A nanobody against an N4 Gp49/Sf6 Gp66 family protein, substitution by substitution

An arginine on one helix of the target, an N4 Gp49/Sf6 Gp66 family protein, marked the site described here. It sat between two acidic side chains of the starting nanobody, beside a hydrophobic patch and a short strand. All structures and binding outcomes below came from calculation, with no laboratory measurement behind them.

Target sequence: MKLPAEFKPNTEIQEMMEELGCTGKRVKPQDIVDRIEEIDFQTVTLAGNKFMYCGIKMKGGFVVVGKPATCIDPENWRDQIGRQVSFNNTFEEIYKLEAYRKMSA

Starting nanobody: QVQLQESGGGLVQPGGSLRLSCAASGSLSGFFEVGWYRQAPGKQRELVAAIVLRGRPDYADSVKGRFTISRDNAKNTVYLQMNSLKPEDTAVYYCTATRILSMDQYWGQGTQVTVSS

Computed backbone of the complex, before any changes:
């Protein structure tokens, strides 16, 4: 899985991901994808700037919203990039929740 | 790698209808977004319609109410129903699919739609 450009390693997150890989307790991205029930987007204006949020509803009804995509232009291809970035940001949050759940089970 | 093949283009009179089909050589279930773009001579390629996995369709303002996108993952096919066609809809229409997570994008070779004057 290629992480979004804004995902910068910090010691805690990087160590958690490496530890999960090293122990064989990998969270498979496809397993998360298979449990997605709904994907929705909303663009809002806050403090004069546009932000596109992505909400992902998981099986069971839990909804996750990650960091928005920013600097979204109304041009068609820029909207597509906003969807890609905001989805990836929300997916990364789900990935962290799944990793925590597997490590805590 | 996935290959996309468009069909259903052609010559049609103003006010007419066409249904474009896009057959994928592999499963579309791993794709985040599928859609249709068009490019008229001398113009930039523009979005016509897109549908995100388990999401709602998105349409260019110029086609809302006239065009309908759908996807059939069981048949690995994306459709574009085009009604009330206008001369300004004349363009090459491209099917596209974006793989989830990596966001790699795949394009068909295009199909010509000509709305006669």
């Amino acid at each position: 899985m290629k992480l979004p450009a804004e995902f910068k390693p910090n010691t805690e997150i990087q160590e958690m991901m490496e530890e999960l890989g090293c122990t064989g307790k990998r969270v498979k991205p496809q397993d998360i994808v298979d449990r997605i029930e709904e994907i929705d987007f909303q663009t809002v204006t806050l403090a004069g700037n546009k932000f596109m949020y992505c909400g992902i509803k998981m099986k069971g009804g839990f909804v996750v919203v990650g960091k928005p995509a920013t600097c979204i232009d109304p041009e068609n291809w820029r909207d597509q990039i906003g969807r890609q970035v905001s989805f990836n940001n929300t997916f990364e949050e789900i990935y962290k929740l799944e990793a925590y759940r597997k490590m805590s089970a | 790698q996935v290959q996309l093949q468009e069909s259903g283009g052609g010559l049609v009179q103003p006010g007419g209808s066409l249904r474009l089909s896009c057959a994928a050589s592999g499963s579309l279930s791993g794709f985040f977004e599928v859609g249709w773009y068009r490019q008229a001579p001398g113009k930039q390629r523009e979005l016509v319609a897109a549908i995100v996995l388990r999401g709602r369709p998105d349409y260019a303002d110029s086609v809302k109410g006239r065009f309908t996108i759908s996807r059939d993952n069981a048949k690995n096919t994306v459709y574009l129903q085009m009604n009330s066609l206008k001369p300004e809809d004349t363009a090459v229409y491209y099917c596209t699919a974006t793989r989830i997570l990596s966001m790699d994008q795949y394009w068909g070779q295009g199909t010509q739609v000509t709305v006669s004057s």

Residues are numbered sequentially along each chain, without an antibody scheme. That arginine, the target's R83, formed salt bridges with the binder's E33 and D58. The binder's F32, V52, I100 and L101 covered nonpolar surface that included the target's V33, I39, F41, F87 and F91, while the backbone of binder R54 paired with that of target I39. Each round modified the working design, the best one found up to then. Substitutions always refer to the binder, and the residues they touched to the target.

Round 1 made L53F in CDR2, where leucine had only grazed V33 and I39. Predicted affinity was higher, and this became the working design. In a shifted pose, the phenylalanine packed against V33, I36, I39 and F87, although binder L101 lost touch with P29. The larger ring probably filled a hydrophobic hollow that leucine could barely reach.

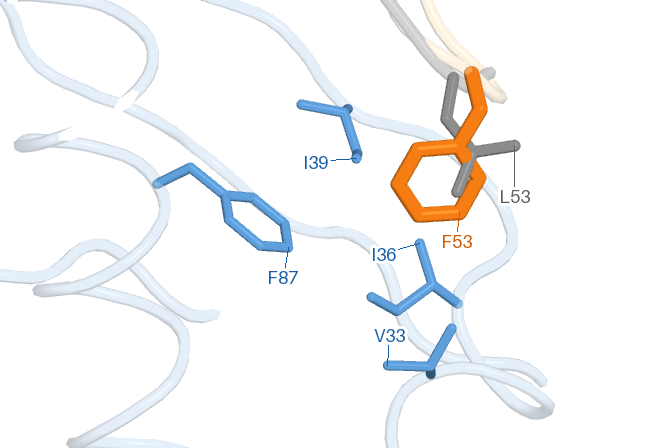
L53F with target V33, I36, I39 and F87, showing the old side chain in gray, the new one in orange and target residues in blue. These views use one predicted model apiece and draw its polar contacts as dashes; only those that persist from model to model count as bonds in the text.

Round 2 combined L101P, S102T and D104G in CDR3. L101 had packed against F7 and F91, S102 had brushed F7, and D104 had no consistent partner. The variant ranked far lower, and it could not be placed reliably on the target. Proline may have both removed hydrophobic packing and distorted the loop, but its effect was not separated from the other two.

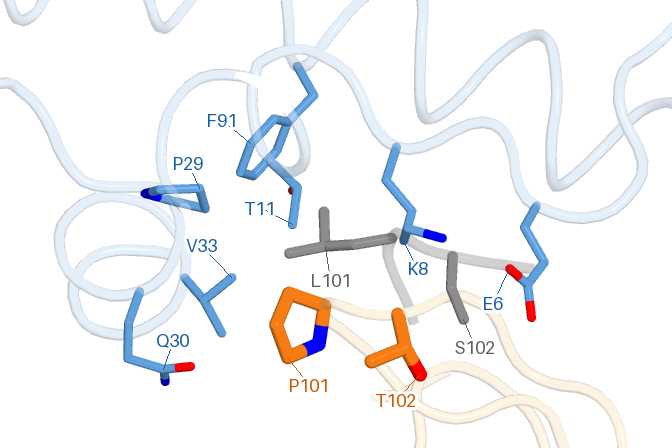
L101P and S102T with target E6, K8, T11, P29, Q30, V33 and F91.

Round 3 paired the reversion F53L with M103P and Q105E in CDR3. F53 had occupied its hollow, M103 had lain against Q84, F87 and N88, and Q105 had hydrogen-bonded to Q80. The modelled interaction got weaker. The pose moved, leaving P103 on L3, E105 on M1 and L53 scarcely in contact, while binder I100 came off F87. Given round 1, losing the ring likely explained part of the decline.

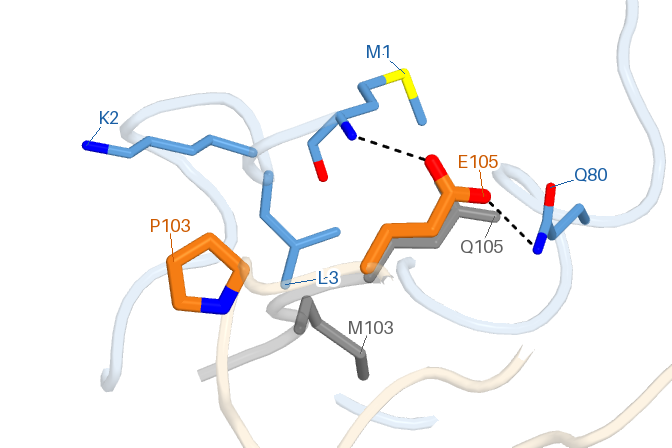
M103P and Q105E with target M1, K2, L3 and Q80, the old binder laid onto the new pose.

Round 4 introduced R54K and G55S in CDR2, plus Q105S. R54 had lain along I36 to I39, with a hydrogen bond to the I36 backbone as well as its pairing with I39. G55 had hardly touched I39, and Q105 had bonded to Q80. The combination was computed to be favorable, and all three were carried forward. K54 kept the packing and backbone pairing but not the I36 bond, and S105 made only faint contact. S55 packed on I39 and hydrogen-bonded to its backbone, while binder V52 traded I39 for R83. The serine's extra hold on the strand is a plausible cause, though no variant isolated it.

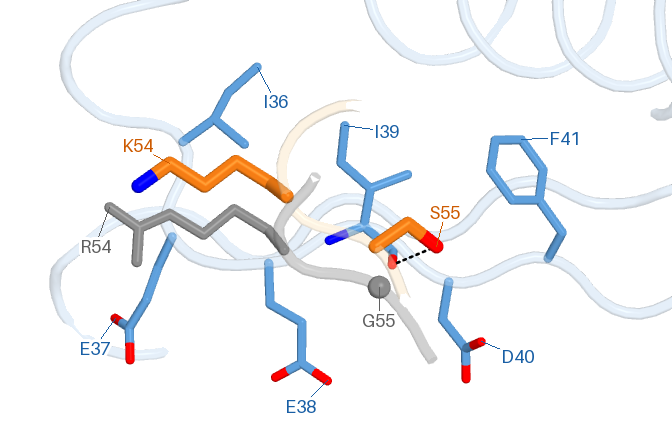
R54K and G55S with target I36, E37, E38, I39, D40 and F41.

Round 5 tried F53L, D58W and I100V. In the working design, F53 now touched M1, V33, I36 and I39. D58 bridged to R83 while lying near the like-charged D79, and I100 packed on M1, V33 and F87. Predicted affinity was much lower. The pose shifted, L53 and W58 barely reached the target, and V100 kept V33 and F87 but lost M1. Giving up a salt bridge and hydrophobic bulk together probably outweighed any relief from D79.

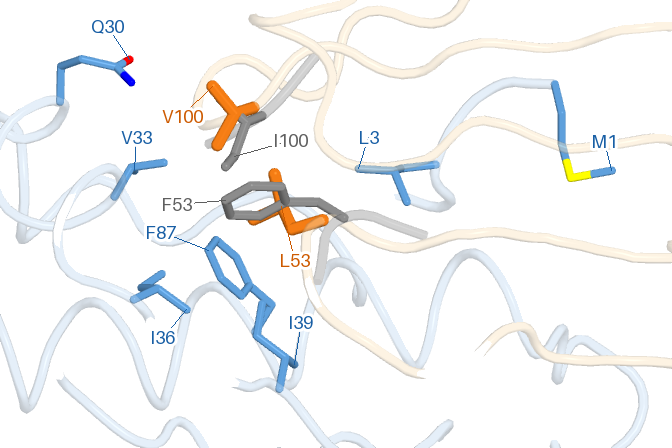
I100V and F53L with target M1, L3, Q30, V33, I36, I39 and F87.

Round 6 brought G30V and E33V in CDR1 together with D58N. G30 had skimmed M1 and K2, and the two acids had been the salt-bridge partners of R83. This set was computed to be strongly unfavorable, and no dependable pose emerged. Neither valine nor asparagine carries a charge, so leaving the arginine without a counter-charge is the likeliest explanation.

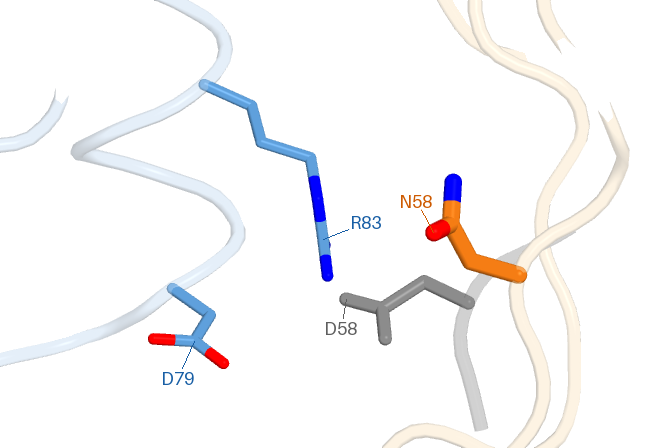
D58N with target D79 and R83.

Round 7 made V52E alone, at a CDR2 valine that had packed against F41 and R83. The design ranked far lower and had no credible placement. An acid near an arginine can look attractive, but R83 already had acidic partners. The glutamate probably put a charge, costly to strip of water, where the F41 ring needed a nonpolar neighbor.

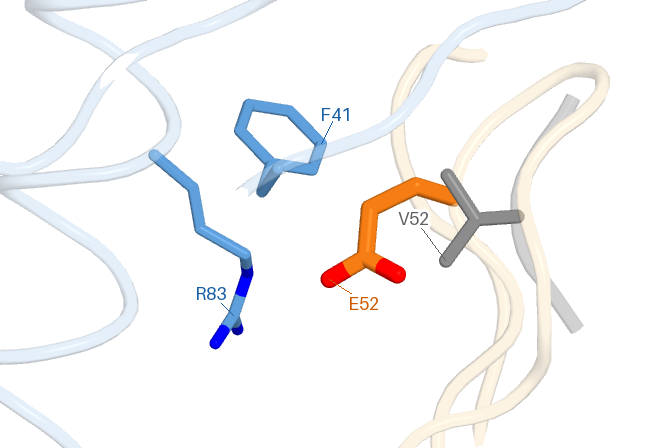
V52E with target F41 and R83.

Round 8 tested F31L and F32G in CDR1 with V52D. F31 had just reached M1, F32 had packed on F41, R83 and F87, and V52 had shared the first two. The modelled interaction got much weaker, with no trustworthy pose. Deleting the F32 ring while charging position 52 would presumably strip the nonpolar cover from F41. Since an acid at 52 had been so costly alone, the role of F32 remained uncertain.

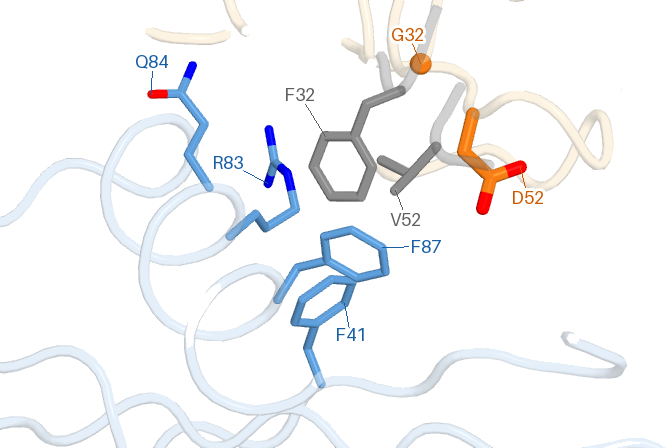
F32G and V52D with target F41, R83, Q84 and F87, the variant laid onto the earlier design's pose.

Round 9 made F53L, K54R and S105E. F53 had sat in its hollow, K54 had run along the strand, and S105 had lightly touched Q80 and Q84. Predicted affinity came out far lower. R54 regained its bond to the I36 backbone, and E105 gained a salt bridge to R78 and a hydrogen bond to Q84. However, L53 touched only M1, and binder S55 stopped packing on I39. The added polar contacts apparently could not repay the loss of packing in CDR2.

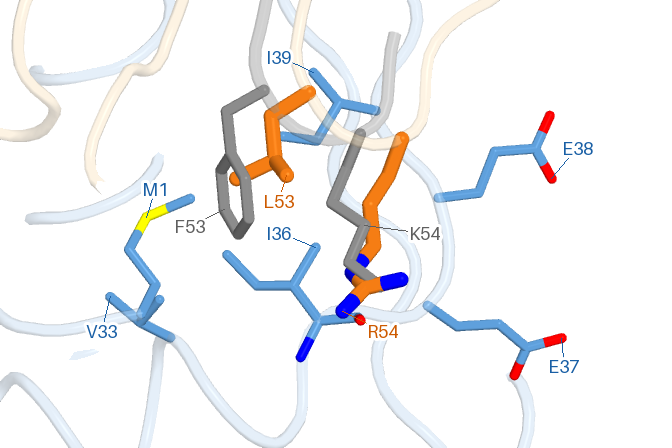
K54R and F53L with target M1, V33, I36, E37, E38 and I39.

Round 10 changed only the CDR3 isoleucine that had rested on M1, V33 and F87, with I100R. The substitution was computed to be unfavorable. Arginine kept just V33 and found no salt bridge, and binder V52 slipped off R83. A long, charged side chain was probably a poor match for this greasy surface.

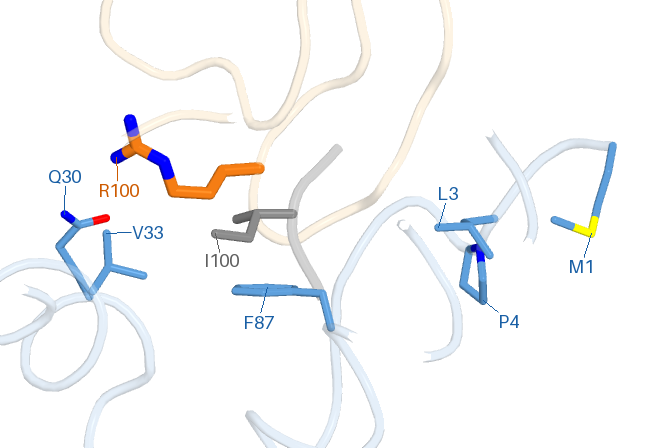
I100R with target M1, L3, P4, Q30, V33 and F87.

Round 11 made T98R, replacing a CDR3 threonine that had hydrogen-bonded to Q80 and packed on Q84. The variant ranked lower. R98 still touched Q84, but the hydrogen bond was gone, and binder F32 lost F41 and R83 while binder Y37 lost Q80. The bulkier residue seems to have disturbed its neighbors' packing.

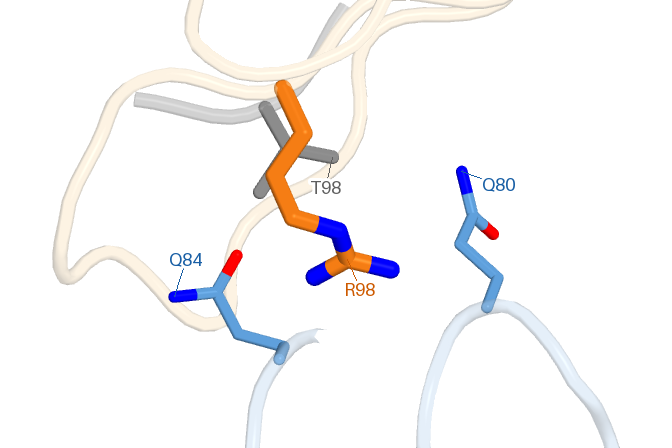
T98R with target Q80 and Q84.

Round 12 combined S29Y in CDR1 with R99G and L101F in CDR3. S29 and R99 had made glancing contact with K2 and P4, respectively. L101 had packed on F7, F87 and F91 and made a backbone hydrogen bond to N88. Predicted affinity was lower. Y29 stayed marginal and G99 made no lasting contact. F101 added L3 but lost the N88 bond, and binder F32 again left F41 and R83. The larger ring or the more flexible loop may have changed how CDR3 sat.

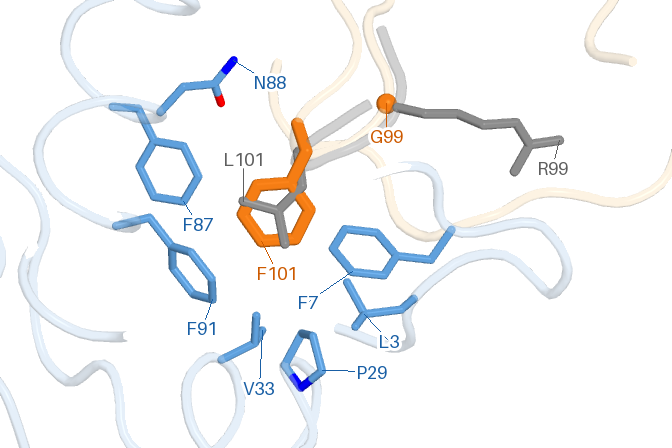
L101F and R99G with target L3, F7, P29, V33, F87, N88 and F91.

Round 13 made G30S, K54G and S55G. G30 had been at the edge near M1 and K2, K54 had packed from I36 to I39, and S55 had bonded to the I39 backbone. The modelled interaction became far weaker. S30 picked up P4 and G54 kept the backbone pairing, but the packing along the strand and the serine's bond disappeared. Backbone pairing alone was apparently insufficient, and adjacent glycines may also have loosened CDR2.

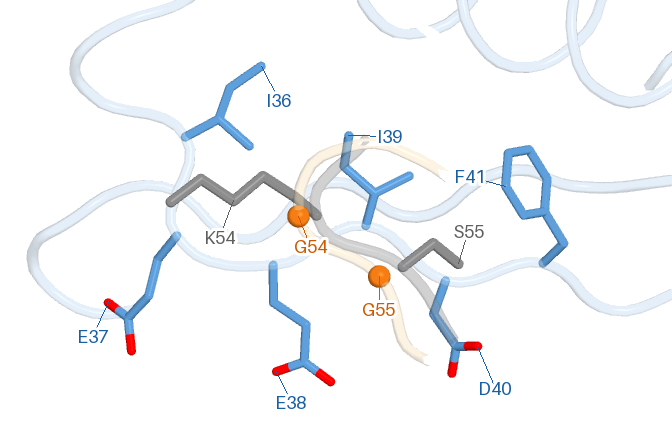
K54G and S55G with target I36, E37, E38, I39, D40 and F41.

Round 14 tested S102N, at a CDR3 serine that had packed against K8. It ranked lower. Asparagine found no stable partner, and the neighboring binder L101 lost its backbone bond to N88. The small serine may have helped hold the loop in position for that bond.

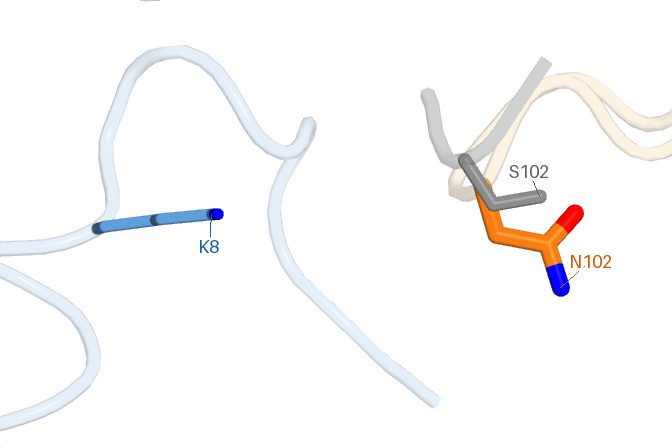
S102N with target K8.

Round 15 made G30W, where glycine had scarcely met M1 and K2. The change was computed to be unfavorable. Tryptophan made no more contact than glycine had. Binder S29 gained a backbone bond to K2 and binder V52 lost R83, so the contacts offered no clear explanation.

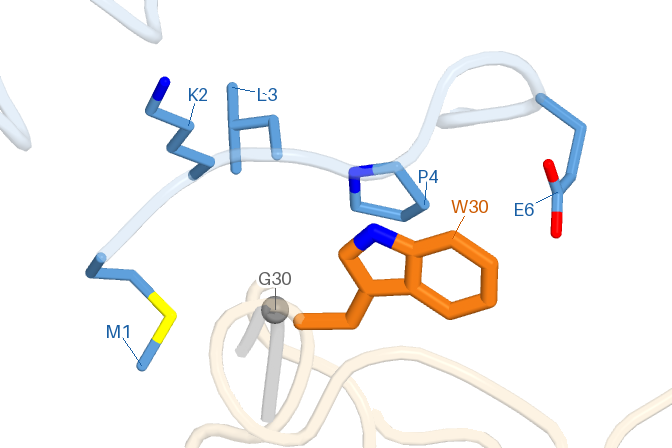
G30W with target M1, K2, L3, P4 and E6.

Round 16 joined G30F, S55M and D58W. G30 had been peripheral, S55 had bonded to the I39 backbone, and D58 had bridged to R83. The modelled interaction got weaker. F30 reached L3 and M55 packed on I39 and F41, but W58 had no steady contact. Both the serine's bond and the backbone pairing of binder K54 with I39 were lost. The new packing probably did not compensate for those bonds and the salt bridge.

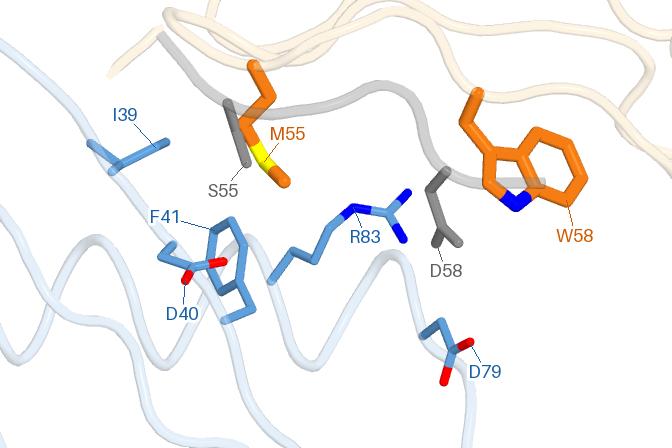
S55M and D58W with target I39, D40, F41, D79 and R83.

The best design overall was the one from round 4, carrying L53F, R54K, G55S and Q105S. It ranked far higher than the starting nanobody, and its predicted interface was of moderate confidence.

Final nanobody: QVQLQESGGGLVQPGGSLRLSCAASGSLSGFFEVGWYRQAPGKQRELVAAIVFKSRPDYADSVKGRFTISRDNAKNTVYLQMNSLKPEDTAVYYCTATRILSMDSYWGQGTQVTVSS

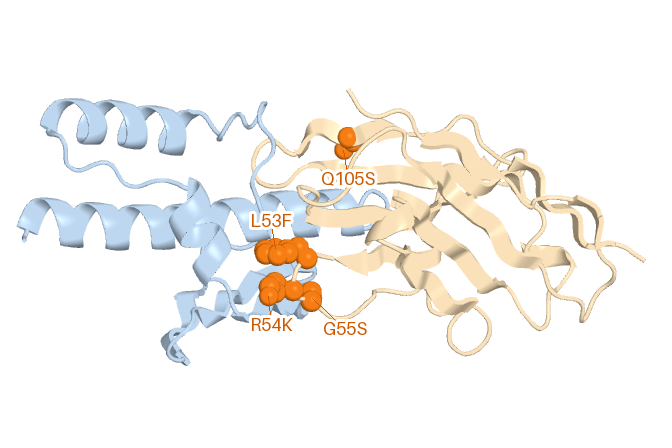
The whole final complex, with the target in pale blue, the binder in pale orange and the side chains that differ from the start as orange spheres.

For this target, the predictions favored an aromatic ring at binder position 53, set against target V33, I36 and I39, and nonpolar residues at 52 and 100. They also favored a small hydrogen-bonding residue at 98, facing target Q80, and serine at 102. Each of these preferences had support from a single substitution. Evidence from combined changes suggested keeping the binder's acids at 33 and 58 around target R83, with F32 and L101 on the target's phenylalanines, and K54 and S55 along the strand at target I39.

The predictions disfavored charge at 52 or 100, arginine at 98, tryptophan at the peripheral position 30 and a return to leucine at 53. Variants with prolines in CDR3 or paired glycines in CDR2 also ranked lower, though always alongside other changes. The computed preference was for a binder that filled the hydrophobic patch, paired with the strand and met R83 with acids.